# Nanobody substitutions against a nuclear transport factor 2 family protein

The target was a nuclear transport factor 2 family protein from Mycobacteroides abscessus.

Target sequence: MAALVPPLLASCAPRLSPEEEVRRDFDKRVEAYNAGDLARYNSFLCPSFISAINNSGLNTEPEKNLKDGLAAKGKLVVAGFDQVNISGDTATANVLLEYEKISTDVSYHPVMMTFKRANGTWKQCQI

Starting nanobody (VHH) sequence: QVKLEESGGGLVQAGRSLRLSCAASEHTFSLFAMGWFRQAPGKERESVAVISSSGSKTSYADSVKGRFTISRDNAKKTLYLQMNSLKPEDTAVYYCAALDDGSFDVVSWGQGTQVTVSS

A model of the two together, with the target as the first chain:
Amino acid sequence: MAALVPPLLASCAPRLSPEEEVRRDFDKRVEAYNAGDLARYNSFLCPSFISAINNSGLNTEPEKNLKDGLAAKGKLVVAGFDQVNISGDTATANVLLEYEKISTDVSYHPVMMTFKRANGTWKQCQI
Amino acid sequence: QVKLEESGGGLVQAGRSLRLSCAASEHTFSLFAMGWFRQAPGKERESVAVISSSGSKTSYADSVKGRFTISRDNAKKTLYLQMNSLKPEDTAVYYCAALDDGSFDVVSWGQGTQVTVSS
């Protein structure tokens, strides 16, 4: 009896649940942030979110902001991701973000985030 | 832990002023952008004003421009919102928030303070 083991787990992985897809896409967004890859980071945001950030007037130097933040606080870490609720193409999750260079004695409370699925990707649409 | 506590809310007549304060408990206050948000009954939470970590840049919702002023004192770890010429439409729970200045994710919310503006 030959075992039918997929040759590569990543290439043969079962279809993710919607909840797992939300987490996957959020993790990819954090990876892009930590790599300083602004174009890839923006691909995980809805146009409405990008417009809100740009209209804020605070993001006039987005590459500098990203680099300065990484230098001052360290890499962004997903310390919690739970209470994922899916409703069609909309999702919410409670997300706890922490920073590599900020002491573990400084903890944050989870923040509810909202996502919308577009073109196969769960994107953040609201602050 | 970054704990944010709002104060200064209350009942006020239209045309009058209020000053909101938000006290942070952590020395890392100066590493975050900060914002004031509000939520009126039956409405989604909306951004009111945002200020950069250094305090050098500010942004306001169109509905409050010229009436509200956001400021911060990093030495006192305190965020402020001066609200002048208040209107009944400004009635809401006002929340202080700490934001990542690269991603603009909110990383902490206060519990909120009620502002009620009577005609």

All structures and effects described here were predicted by computation, and none was measured.

## 1. Variant S59G

The CDR2 substitution S59G was predicted to boost binding. Serine had rested against target S56 and hydrogen-bonded to its backbone, whereas glycine only grazed that residue. The reduced contact did not explain the gain. This variant became the incumbent, the design on which further substitutions were made.

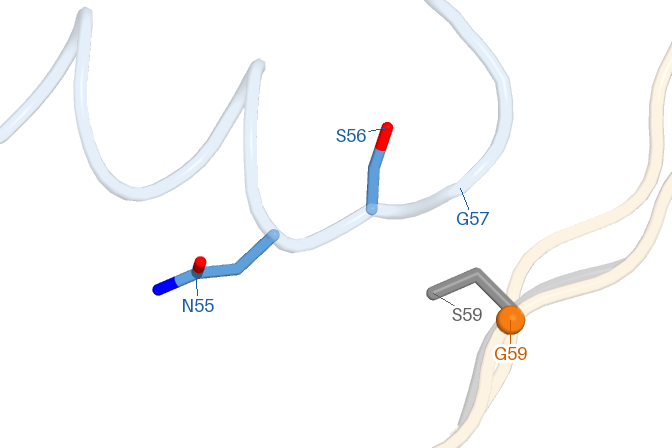
S59G near target N55, S56 and G57, with the old side chain in gray, the new residue in orange and target residues in blue. Dashes in these pictures mark polar contacts in a single prediction; a bond that most other predictions lack is treated as absent in the text.

## 2. Variant K57R+G102R

Combining K57R in CDR2 with G102R in CDR3 produced a large predicted loss, and the incumbent stood. Binder K57 had hydrogen-bonded to target T60, while G102 had lightly touched target Y33, N65 and L66. The variant could not be placed reliably on the target, so its contacts were unknown and neither arginine could be blamed individually.

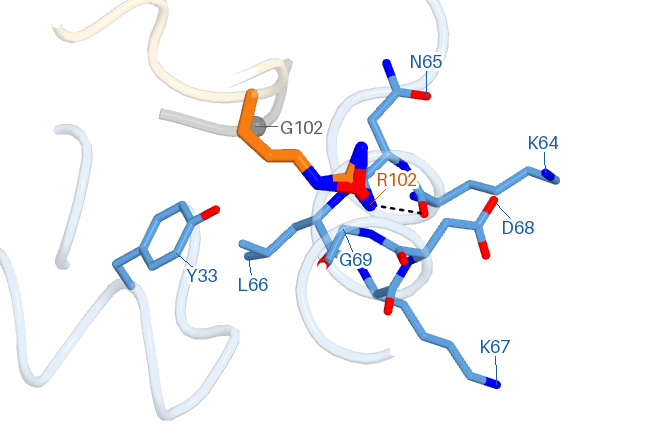
G102R with nearby target residues, including Y33, N65 and L66.

## 3. Variant K57H+G59Y

K57H+G59Y, both in CDR2, was expected to reduce affinity sharply and was discarded. Histidine exchanged the lysine's hydrogen bond to target T60 for one to the backbone of target G57, and lay against target G57 and L58. Tyrosine contacted target S56 and L58. Elsewhere, binder T28 and L31 lost their packing with target I102, as did binder V50 with target S56, suggesting that the new rings were accommodated by shifting the nanobody.

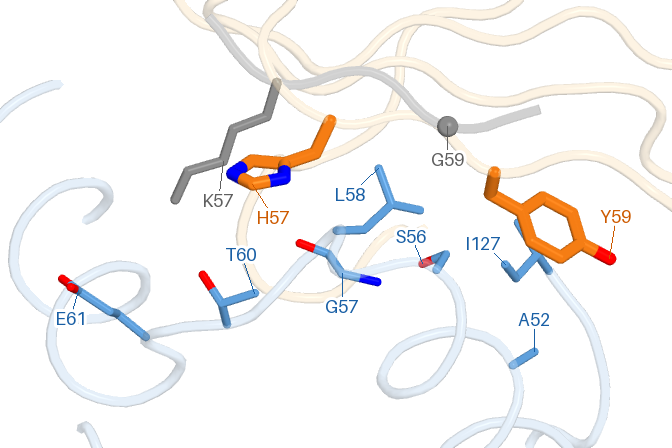
K57H+G59Y beside target residues including S56, G57, L58 and T60.

## 4. Variant D101L

Predicted affinity was essentially unchanged by D101L in CDR3. In the incumbent, aspartate had only brushed target N65. Leucine packed against target L58 and N65, and binder E44 gained a hydrogen bond to target Q126. Added nonpolar contact here was apparently insufficient to help, and the substitution was not retained.

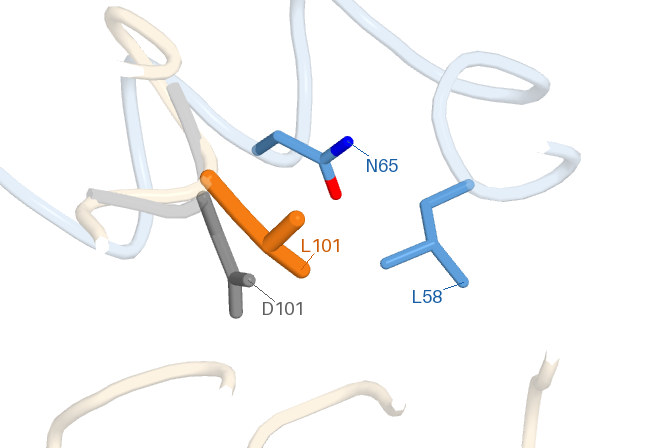
D101L alongside target L58 and N65.

## 5. Variant E26Q+V50M

E26Q in CDR1 with V50M in CDR2 gave a predicted gain, and both were carried forward. Glutamine preserved the glutamate's contact with target V106 and added packing and a hydrogen bond with target Y108. Valine had touched target S56 and L58, while the longer, flexible methionine spanned the nonpolar target residues L58 and I127. Either change could have accounted for the gain.

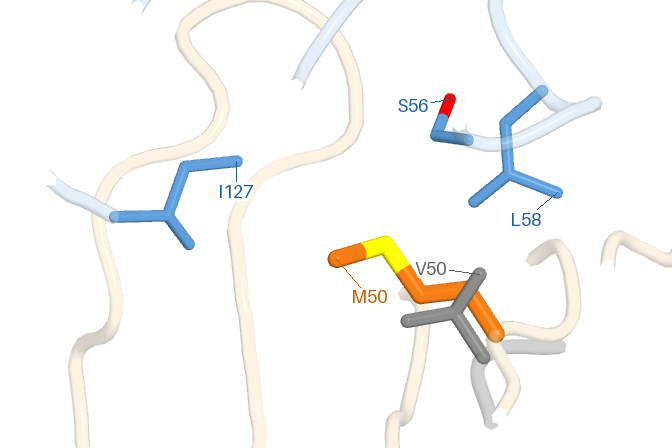
V50M with target S56, L58 and I127.

## 6. Variant D101T+D105L

The CDR3 pair D101T+D105L was expected to enhance affinity and entered the incumbent. Binder D101 had scarcely reached target N65 and K73, whereas threonine packed against target L58 and N65 and hydrogen-bonded to N65 through its backbone. Binder D105 had formed a salt bridge with target R29 and contacted target L97. Leucine gave up the bridge and settled among target F26, R29, L97 and M113.

Binder L31 and D100 also gained contacts with target K73, although D100 lost packing with target Y33 and a hydrogen bond to target Y99. The largely hydrophobic surroundings of binder position 105 plausibly suited leucine better than a carboxylate, but neither substitution was tested alone.

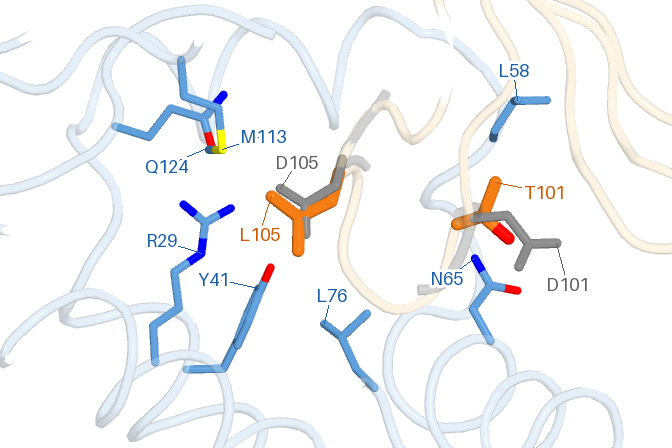
D101T+D105L among target residues including R29, L58, N65 and M113.

## 7. Variant G59S+V106L

G59S+V106L was predicted to diminish binding and was not kept. The restored CDR2 serine contacted target S56 and L58, where glycine had skimmed target S56 and G57. In CDR3, leucine pressed against target V111 and I127, which valine had hardly reached. Binder M50, however, lost packing with target S56 and I127, and binder L31 lost its backbone hydrogen bond to target K73. The larger side chains may have competed with methionine for the same surface.

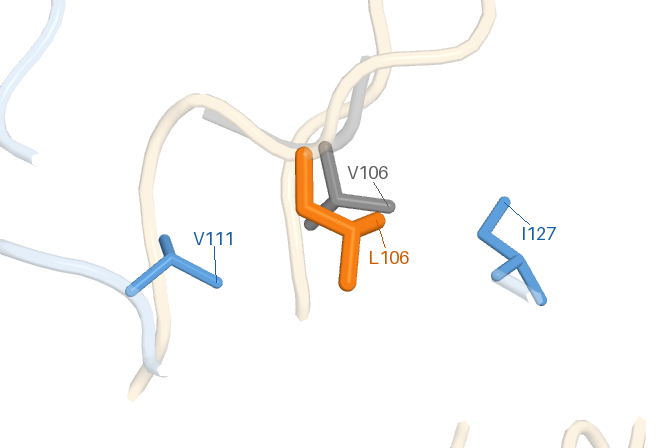
V106L next to target V111 and I127.

## 8. Variant F104Q

A predicted loss followed F104Q in CDR3, so phenylalanine was retained. Its ring had lain against target F49, I53, L58 and N59. Glutamine still contacted F49 and I53 and hydrogen-bonded to N59, but no longer packed against L58. Hydrogen bonds from binder D100 to target Y33 and from binder T101 to target N65 also disappeared. A polar amide seemed a poor replacement for a ring in this mostly nonpolar site.

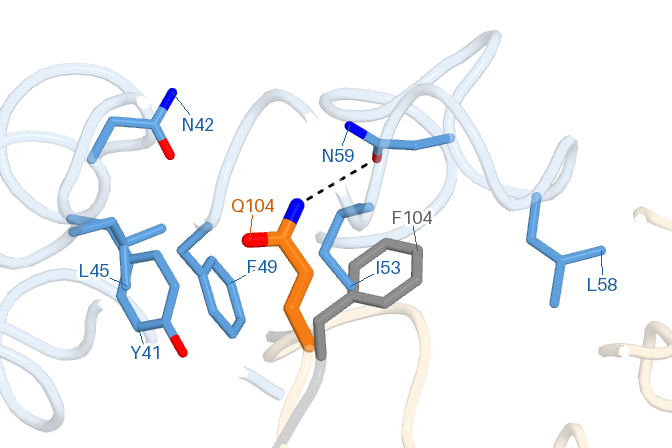
F104Q with target residues including F49, I53, L58 and N59.

## 9. Variant Q26E+G102F

Q26E+G102F was expected to reduce affinity, leaving the incumbent in place. Binder position 26 made only marginal contact before and after. Phenylalanine packed against target Y33, L38, Y41, P62, N65 and L66, a surface that glycine had at most grazed. Yet neighboring binder T101 lost its backbone hydrogen bond to target N65, and binder D100 lost packing with target K73. Filling this space may have distorted CDR3, although the reversion to glutamate could also have contributed.

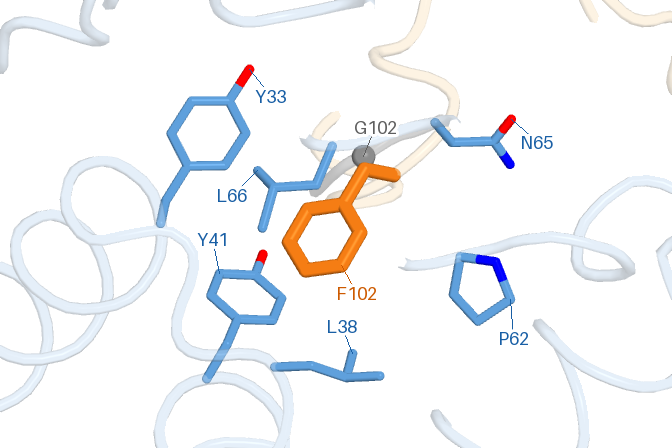
G102F amid target Y33, L38, Y41, P62, N65 and L66.

## 10. Variant G59R+G102V

G59R+G102V brought a large predicted loss and was rejected. Both glycines had made only faint contact. Arginine lay against target N55 and S56 and hydrogen-bonded to the N55 backbone, while valine contacted target Y33, N65 and L66. Binder L31 lost its hydrogen bond to target K73, binder M50 its packing with target S56, and binder K57 its salt bridge with target E61. One or both glycines may have permitted a fit that side chains disturbed.

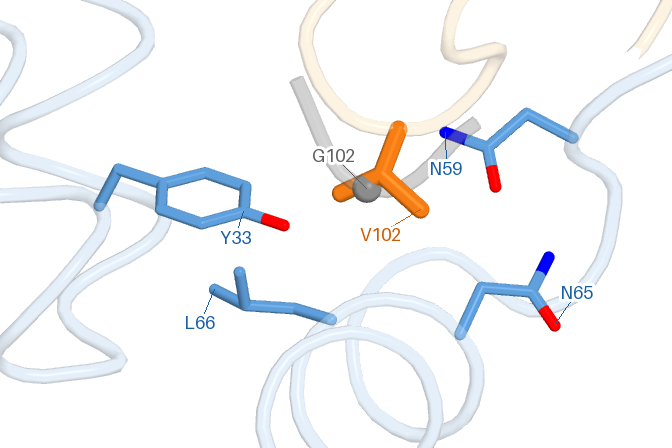
G102V beside target Y33, N59, N65 and L66.

## 11. Variant S52L+T101F

S52L+T101F was predicted to diminish binding greatly, and neither substitution was adopted. The CDR2 leucine engaged target L58, which serine had scarcely touched. Phenylalanine contacted target L58 and N59 but forfeited the threonine's packing and backbone hydrogen bond with target N65. Binder F104 also lost its packing with target L58, suggesting crowding around that residue.

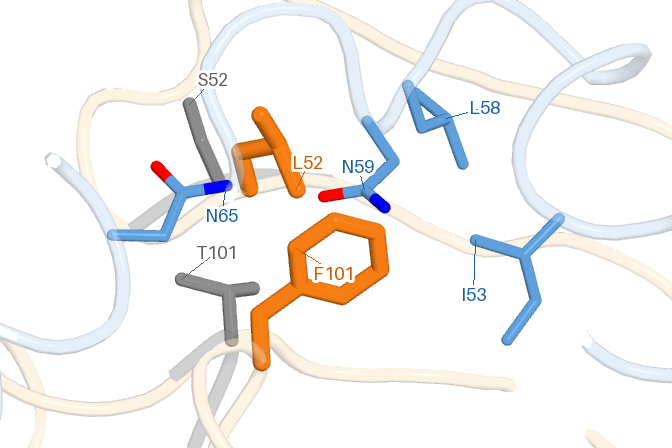
S52L+T101F with target I53, L58, N59 and N65.

## 12. Variant T58L+S103T

T58L+S103T left predicted binding about the same, and the incumbent remained. Binder position 58 in CDR2 only skimmed target S56, G57 and L58 with either side chain. In CDR3, threonine reproduced the serine's packing with target Y33 and Y41 and its backbone hydrogen bond to Y41. These preserved contacts were consistent with the neutral outcome, despite gains near the binder's N terminus and losses at binder D100.

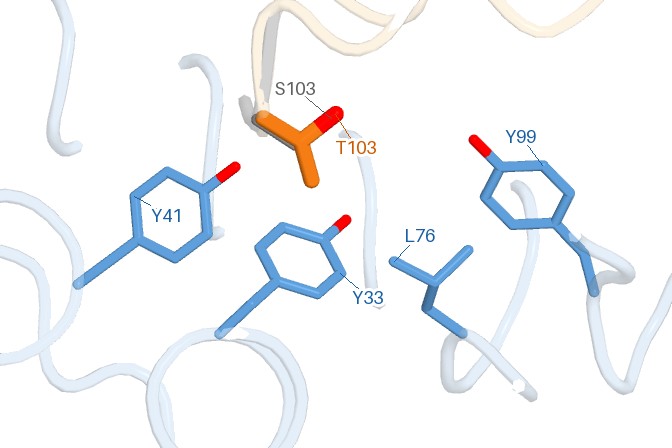
S103T near target Y33, Y41, L76 and Y99.

## 13. Variant K57P

K57P had no appreciable effect on predicted affinity and was not carried forward. Proline replaced the lysine's hydrogen bond to target T60 and salt bridge with target E61 with packing against target L58. Either those polar interactions contributed little, or the nonpolar contact may have compensated for them.

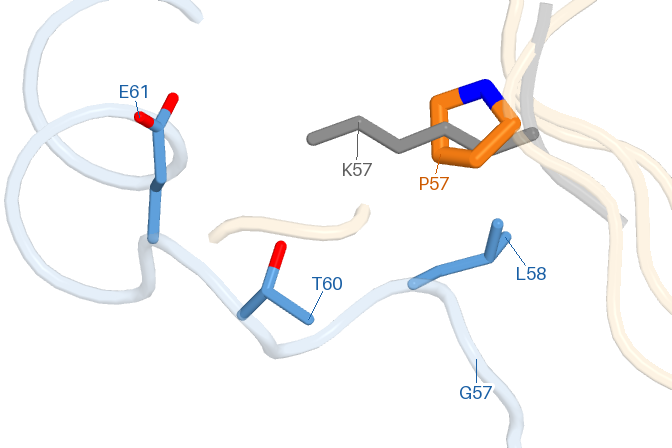
K57P alongside target G57, L58, T60 and E61.

## 14. Variant F104I

F104I was expected to reduce affinity severely, and the incumbent was kept. Isoleucine maintained the ring's packing with target F49 and I53 but not with target L58 and N59. Binder M50 lost packing with target I127, and binder D100 traded contacts with target Y33 and K73 for target Y99. Hydrophobicity alone appeared insufficient, probably because the shorter, branched side chain lacked the ring's reach and shape.

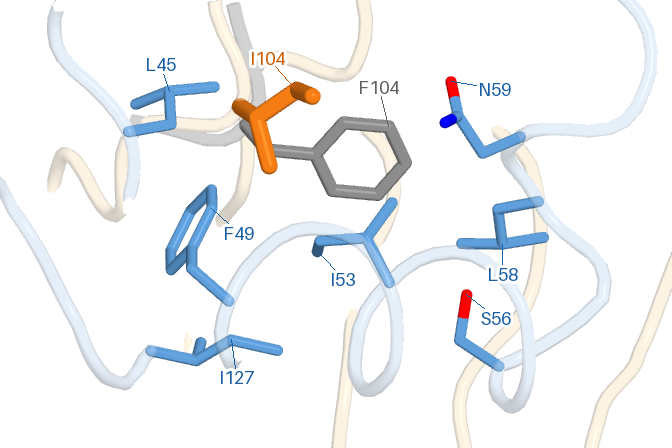
F104I among target residues including F49, I53, L58 and N59.

## 15. Variant G102F+F104L

G102F+F104L resulted in a predicted loss and was set aside. Phenylalanine at binder position 102 again replaced glycine's faint contacts with broad packing around target Y33, Y41 and L66. Leucine retained only target I53 among the former partners of binder F104, and binder L31 and K57 lost hydrogen bonds to target K73 and T60, respectively. Adding a ring at one position apparently did not compensate for removing it at the other.

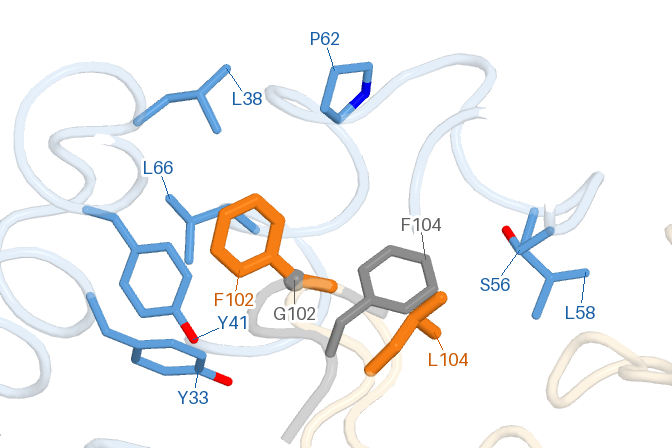
G102F+F104L with target residues including Y33, Y41, L58 and L66.

## Final design and preferences of the target

The best design was variant 6, which carried E26Q+V50M+S59G+D101T+D105L. It showed a large predicted gain over the starting nanobody, and its interface was modelled with confidence.

Final sequence: QVKLEESGGGLVQAGRSLRLSCAASQHTFSLFAMGWFRQAPGKERESVAMISSSGSKTGYADSVKGRFTISRDNAKKTLYLQMNSLKPEDTAVYYCAALDTGSFLVVSWGQGTQVTVSS

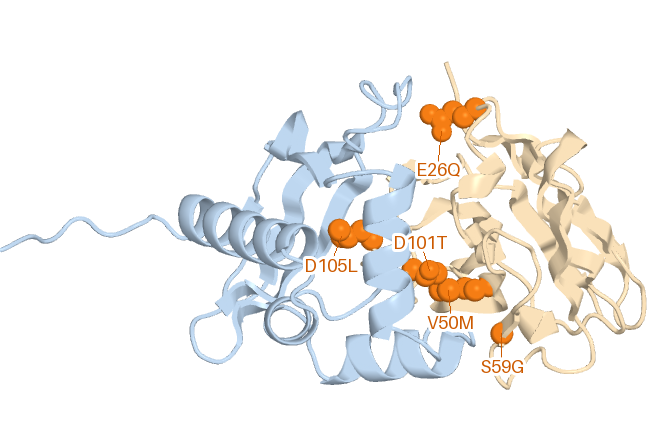
The final complex, with the target in pale blue, the binder in pale orange and side chains that differ from the start as orange spheres.

The predictions favored an interface centered on CDR3, with an aromatic ring at binder position 104 against target F49, I53, L58 and N59. Leucine at 105, facing target F26, R29, L97 and M113, was favored jointly with threonine at 101, facing target L58 and N65. Glutamine at 26 and methionine at 50 were likewise favored as a pair. Binder D100 and S103 supplied polar contacts to target Y33, K73 and Y41, while binder L31 and F32 provided nonpolar packing around target K73 and I102.

The predictions also favored glycine at binder position 59 and, less certainly, at 102, which was never changed alone. Proline at 57, leucine at 101 and the pair T58L+S103T were tolerated without benefit. The changes to avoid were polar or aliphatic replacements for binder F104, bulk at those glycines, and simultaneous enlargement of positions 52 and 101 around target L58. In these models, extra local contact often came at the expense of interactions elsewhere.